# Side-chain changes in a nanobody directed at a Pseudomonas acyl carrier protein

The surface covered by this nanobody (VHH) is a largely helical face of a Pseudomonas acyl carrier protein, where nonpolar side chains lie beside acidic ones. All structures and outcomes described here are computed, and none comes from an assay.

Target sequence: MSNTILRLIEESMEADENTVSLGQVLEWDSIAVVTFMALVDERLGKTISADRLNKCETVDEVVELVAA

Starting nanobody: QVQLVETGGGLVQPGGSLKLSCAASGSISNFSYFGWYRQAPGKQRELVATMSSYGHTFSEDSVKGRFTISRDNAKNTVYLQMNSLKPEDTAVYYCNAISTGRRPSHYWGQGTQVTVSS

In silico complex, binder last:
């Protein structure tokens, strides 16, 4: 689950594979955020709150939000 | 190939209203999210509102209660109703659609200018 979510964060940011890891501060723009929401919806069948996602500052917080 | 065309922009006084339209042409399938973004002179493009294919919506705090995103599936058109417009809403407004297939793809319109000035 965590590894899957990390790959989706990378895809949303157009980052290279294996460049996003737990413990990182996450800096991403609103385009990446909405792309991530779309990926999670399509690939994992989950709808996550943009309000909550926008409050996440670290990769760990994003993983925790999606896994809940 | 999908093309997005925004219409409905213009000059409006503070407190006024505009309704933007984003018409999609060509074949559209599996879009998961639609959105409106705006870019003011000298600023980065920012999200205004987004809607999932299921109708789940989000609006930025600065426009909550004033702007409403909606969709007409029969017309392949997404709308942005903008009420109580303020000078700080002045920007080029862009329509966006996201396909998530094997890799996420973004489709953007050319933008429509909204100017709020007394």
């Amino acid at each position: 689950m965590s590894n899957t979510i990390l790959r989706l964060i990378e895809e949303s940011m157009e980052a290279d594979e294996n460049t996003v890891s737990l413990g990182q501060v996450l800096e991403w723009d609103s385009i990446a955020v909405v792309t991530f929401m779309a990926l999670v919806d399509e690939r994992l069948g989950k709808t996550i709150s943009a309000d909550r996602l926008n409050k996440c500052e670290t990769v760990d917080e994003v993983v925790e939000l999606v896994a809940a | 190939q999908v093309q997005l065309v925004e219409t409905g922009g213009g000059l409006v006084q503070p407190g006024g209203s505009l309704k933007l339209s984003c018409a999609a042409s060509g074949s559209i399938s599996n879009f998961s999210y639609f959105g409106w973004y705006r870019q003011a002179p000298g600023k980065q493009r920012e999200l205004v509102a987004t809607m999932s294919s299921y109708g789940h919506t989000f609006s930025e705090d600065s426009v909550k209660g004033r702007f409403t995103i909606s969709r007409d599936n029969a017309k392949n058109t997404v709308y942005l109703q903008m009420n109580s417009l303020k000078p700080e809403d002045t920007a080029v407004y862009y329509c966006n659609a996201i396909s998530t297939g094997r890799r996420p793809s973004h489709y953007w319109g050319q933008g429509t200018q909204v100017t709020v000035s007394s």

Numbering runs sequentially along each chain, without an antibody numbering scheme. Target residues are identified as such, and all others belong to the binder. Each variant is built on, and compared with, the best design so far.

## 1. H56N, F58Y and P104N

Scoring H56N, F58Y and P104N together suggests much poorer binding, and they are dropped. In CDR2, H56 rests against target T47 and F58 against target A50 and D51, while P104 in CDR3 meets target E11, T35 and L39. The variant has no reliable placement. Added polarity may be costly here, but no single change can be blamed.

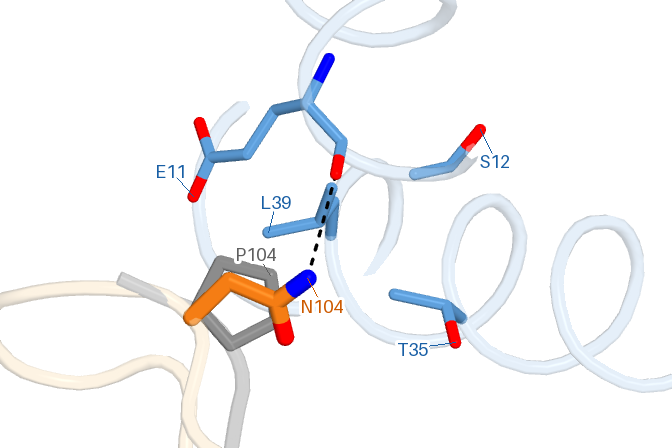
P104N near target E11, S12, T35 and L39, with the old side chain gray, the new one orange and the target's residues blue. Throughout, dashed lines are the polar contacts of just the one model drawn; the discussion ignores those that don't recur across predictions.

## 2. T100V

Predicted affinity following T100V turns out higher, and the change is kept. Both side chains lie against target A38, L39 and E42. Valine preserves threonine's branched shape but replaces its hydroxyl with a methyl, which probably suits the nonpolar alanine and leucine.

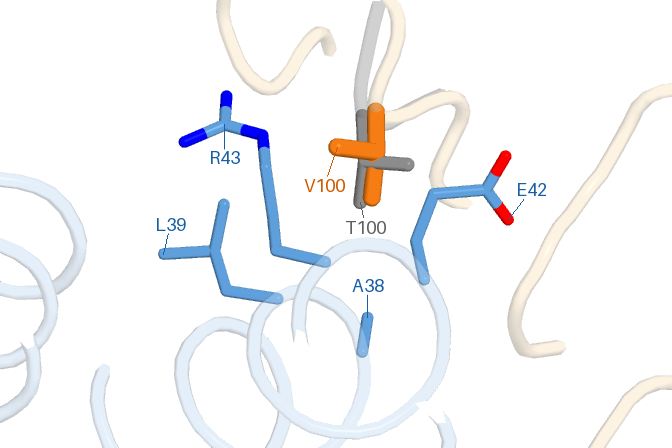
T100V beside target A38, L39, E42 and R43.

## 3. I98L

When I98L is introduced, modelled binding improves, so it is carried forward. This CDR3 position previously touches only target V34; leucine also reaches target A38, and H106 gains contact with target I31. Branching farther from the backbone may fit the helix better.

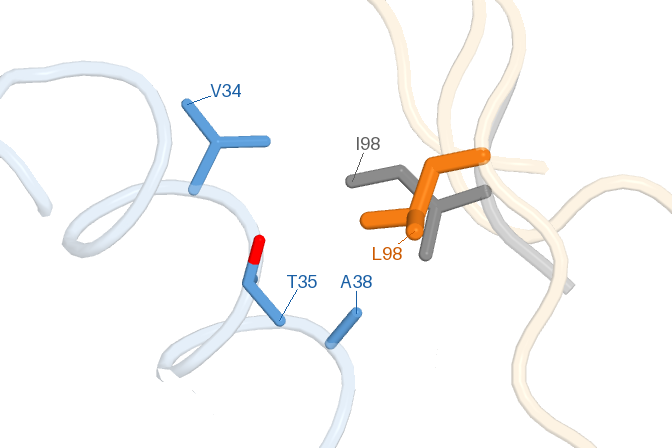
I98L beside target V34, T35 and A38.

## 4. V100N

Predicted binding strength for V100N seems far lower than for the best design so far, and valine stays. Asparagine holds no steady contact where valine meets target A38 and E42. L98 loses target A38, P104 loses target E11, and G101 loses its backbone hydrogen bond to target R43, whose positive charge now lies near R102. A polar amide apparently unsettles the whole loop.

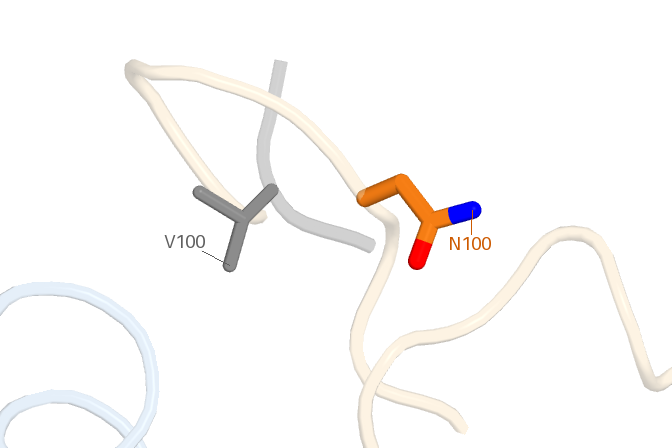
V100N with the old binder laid onto the new pose and no target residue close enough to draw.

## 5. R102Y

With R102Y in the binder, expected affinity holds, and the change is not adopted. Either residue hydrogen-bonds to target R43 through its backbone, which may explain why the side chain matters little.

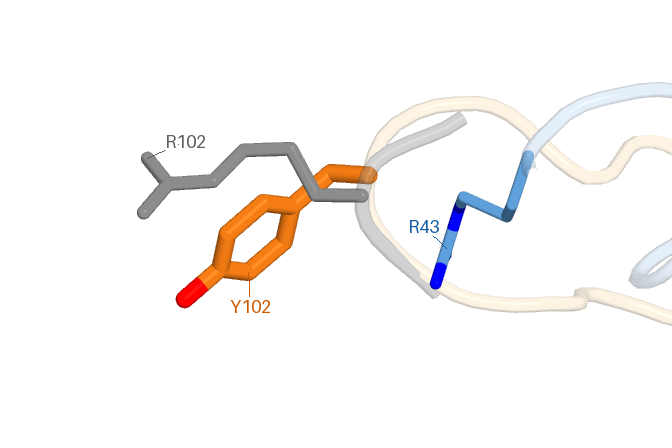
R102Y beside target R43.

## 6. S32N and Y33F

Scoring S32N with Y33F suggests better binding, and both CDR1 changes are kept. N32 retains serine's hydrogen bond to target E42 and adds contact with target A38. F33 covers target V34, M37 and A38 as tyrosine does, without bringing a hydroxyl to this nonpolar patch. V100 picks up target L39, while L98 loses target A38. Either change could account for the gain.

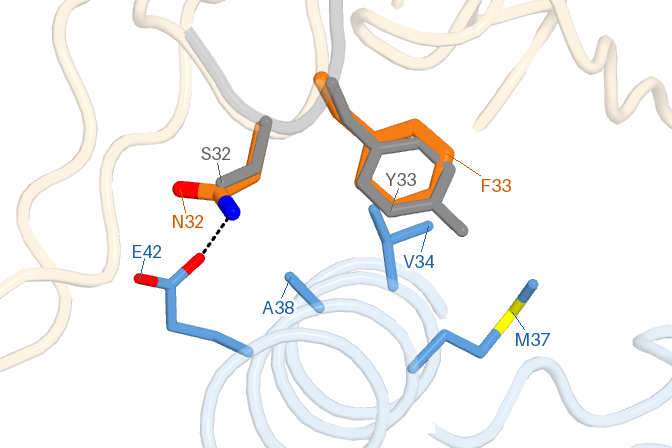
Y33F and S32N beside target V34, M37, A38 and E42.

## 7. V100D

Computed affinity following V100D turns out much lower, and it is discarded. Valine's contacts with target A38, L39 and E42 give way to an uncertain pose. Aspartate would put a negative charge against nonpolar residues and beside a glutamate, both plausibly unfavorable.

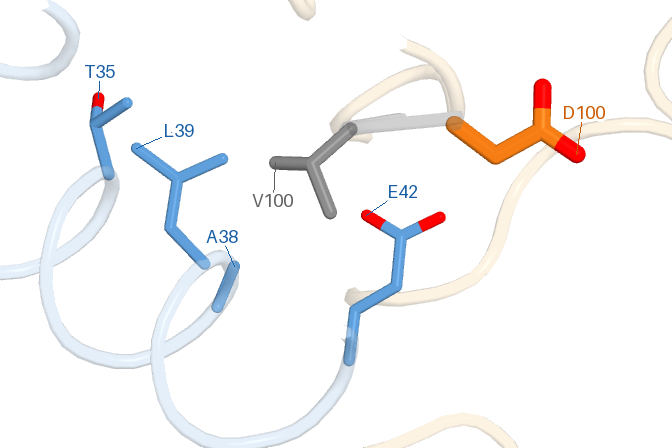
V100D near target T35, A38, L39 and E42.

## 8. S52R

Introducing S52R improves predicted binding, and it joins the design. Serine at this CDR2 position makes no lasting contact. Arginine lies along target D41 and T47, forms a salt bridge with that aspartate and hydrogen-bonds to the backbone of target I48. Its length and charge seem well matched to this acidic edge. Elsewhere, F58 gains target D51 and L98 regains target A38, which N32 loses.

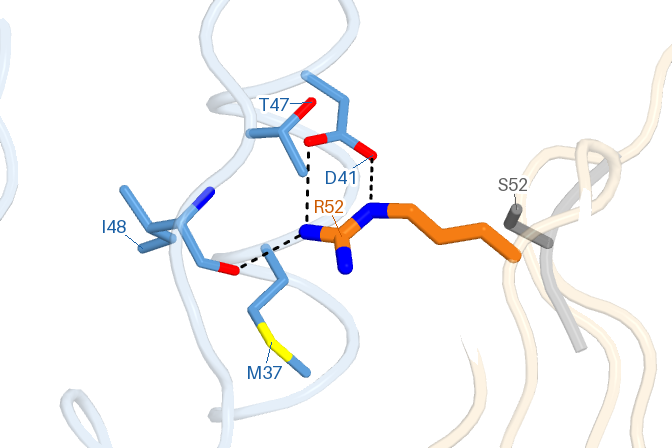
S52R beside target M37, D41, T47 and I48.

## 9. N32M, F58Q and G101P

Modelled binding for the variant with N32M, F58Q and G101P seems far weaker, and none is retained. M32 touches target A38 and E42 but gives up the hydrogen bond to the latter. Q58 trades the ring's packing against target A50 and D51 for a hydrogen bond to that aspartate. Position 101 shifts from grazing target R43 to grazing target E42, and Y54 replaces R52 in packing against target D41. The cost cannot be apportioned among these changes.

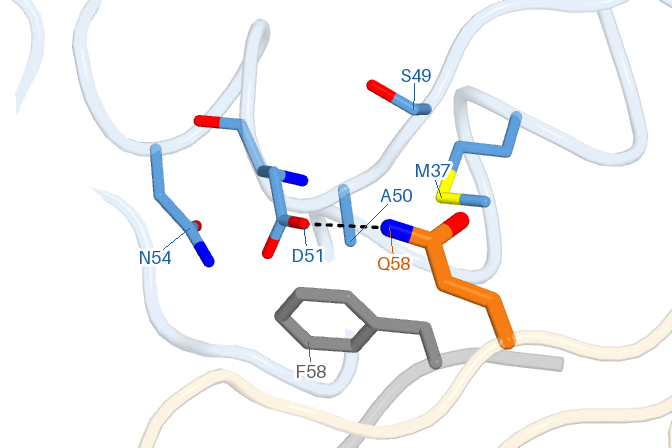
F58Q near target M37, S49, A50, D51 and N54.

## 10. G101R

With G101R alone, predicted affinity holds, and glycine stays. Glycine only brushes target R43, and arginine only brushes target E42, while N32 recovers target A38. The opposite charges apparently meet too loosely to help.

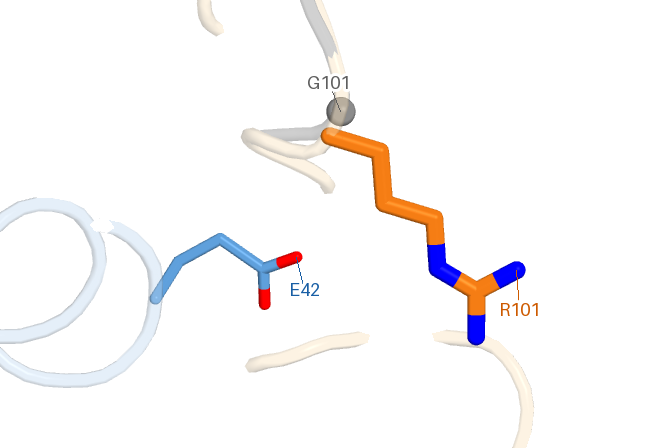
G101R beside target E42.

## 11. H56S

Scoring H56S suggests unchanged binding, and it is not taken up. Histidine's marginal contact with target T47 disappears, so it probably contributes little at this stage.

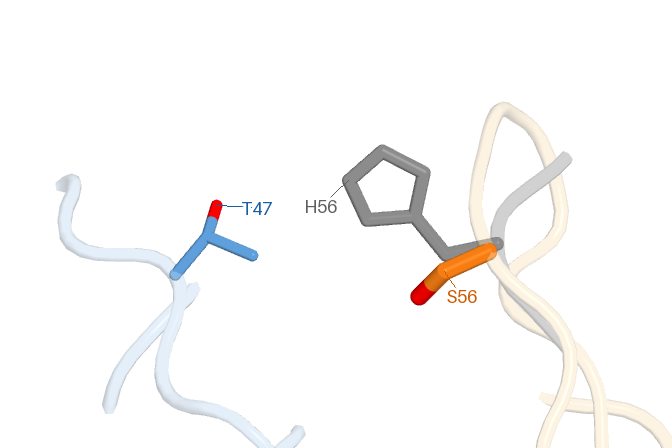
H56S near target T47.

## 12. N30S

Expected affinity following N30S turns out about the same, and asparagine remains. Neither residue at this CDR1 position steadily engages the target, consistent with a site outside the interface.

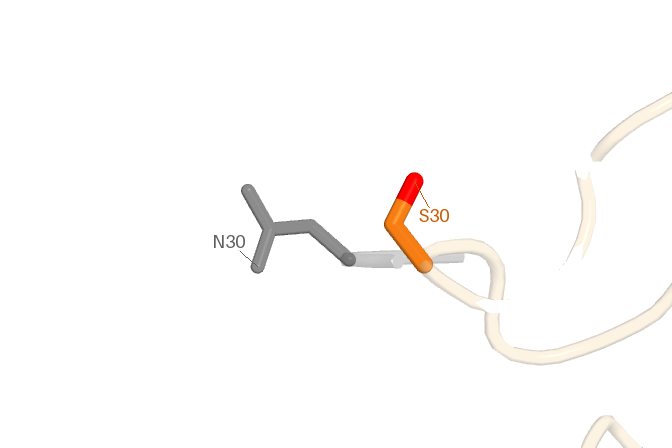
N30S, with no target residue close enough to draw.

## 13. F33G, Y54L and F58V

When F33G, Y54L and F58V are introduced, predicted binding weakens greatly, and all are dropped. Beforehand, F33 covers target V34, M37 and A38, Y54 hydrogen-bonds to target T47, and F58 lies on target A50 and D51. Afterwards, the binder cannot be placed dependably. Removing these rings together probably strips away too much contact surface, though their separate roles are unresolved.

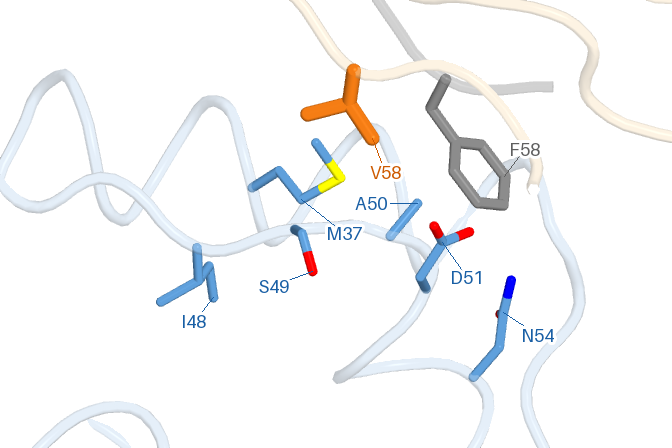
F58V near target M37, I48, S49, A50, D51 and N54.

## 14. H106A

Computed binding strength for H106A seems far below that of the best design so far, and histidine stays. In CDR3, it rests on target I31 and hydrogen-bonds to target T35. Alanine has neither the reach nor the polar atoms to do the same, and the pose becomes uncertain, suggesting that H106 is an anchor.

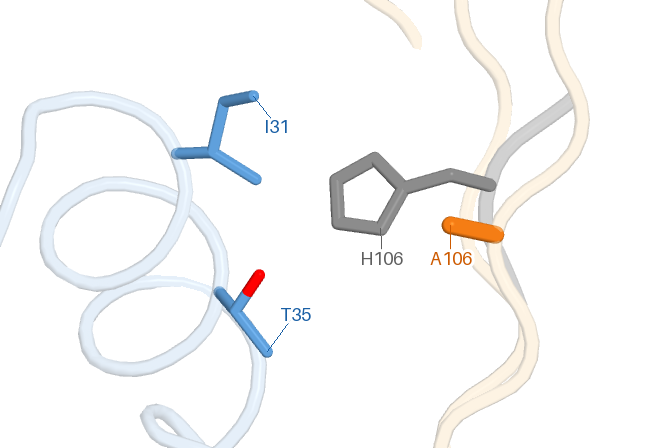
H106A near target I31 and T35.

## 15. F34V, G101R and P104I

With F34V, G101R and P104I in the binder, predicted affinity rises, and all are kept. Binder position 34, in CDR1, makes no steady contact before or after. R101 now lies against target E42, where glycine only skims target R43. I104 meets target E11, T35 and L39 as proline does, perhaps fitting them more fully. N32 gains target A38 and L98 gains target T35, while R102 loses its backbone hydrogen bond to target R43. Since G101R alone is neutral, the gain probably needs at least one of the other changes.

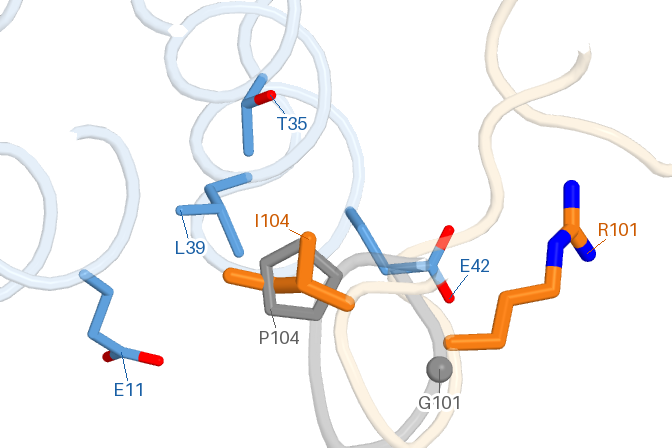
P104I and G101R beside target E11, T35, L39 and E42.

## 16. V100M

Scoring V100M suggests poorer binding, and valine is retained. Methionine still touches target A38, L39 and E42, but N32 loses target A38 and L98 loses target T35, despite a new hydrogen bond from E60 to target N54. The longer side chain may displace its neighbors.

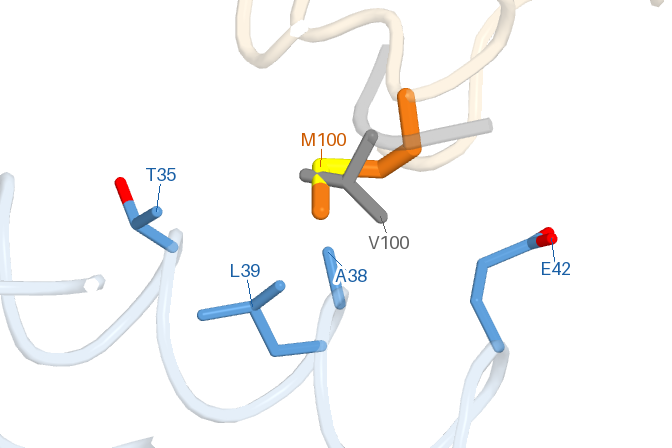
V100M beside target T35, A38, L39 and E42.

## What the target asks of a binder

The best design overall is variant 15, carrying S32N, Y33F, F34V, S52R, I98L, V100 from T100V, G101R and P104I. It has a confidently modelled interface and is predicted to bind far better than the starting nanobody.

Final nanobody: QVQLVETGGGLVQPGGSLKLSCAASGSISNFNFVGWYRQAPGKQRELVATMRSYGHTFSEDSVKGRFTISRDNAKNTVYLQMNSLKPEDTAVYYCNALSVRRRISHYWGQGTQVTVSS

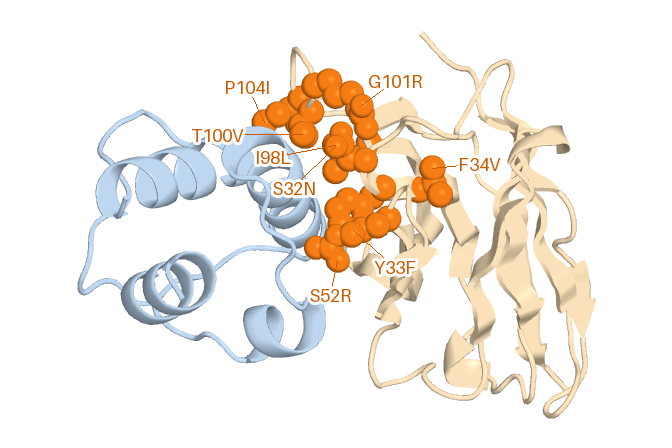
The whole final complex, with the target pale blue, the binder pale orange and side chains that differ from the start as orange spheres.

The predictions favor close, mostly nonpolar coverage of the target helix from I31 to L39. Leucine suits binder position 98, and a small, branched, nonpolar residue suits position 100. F33 and I104 extend this coverage, although neither is tested alone. Framework Y37 and W108 meet target I31, and L47 meets target V34. Position 106 appears to need a side chain that, like histidine, both packs and hydrogen-bonds.

Around this core, the predictions favor polar partners for the target's acids, most clearly R52 for target D41. N32 also hydrogen-bonds to target E42, and framework K64 pairs with target D51, beside the ring of F58. Positions 30, 56 and 102 tolerate the changes tried.

The predictions argue against an amide, an acid or a long side chain at position 100, and against alanine at 106. Removing the rings at 33, 54 and 58 together is also disfavored. Every variant that alters F58 fares much worse, though always alongside other changes, so phenylalanine is the cautious choice there.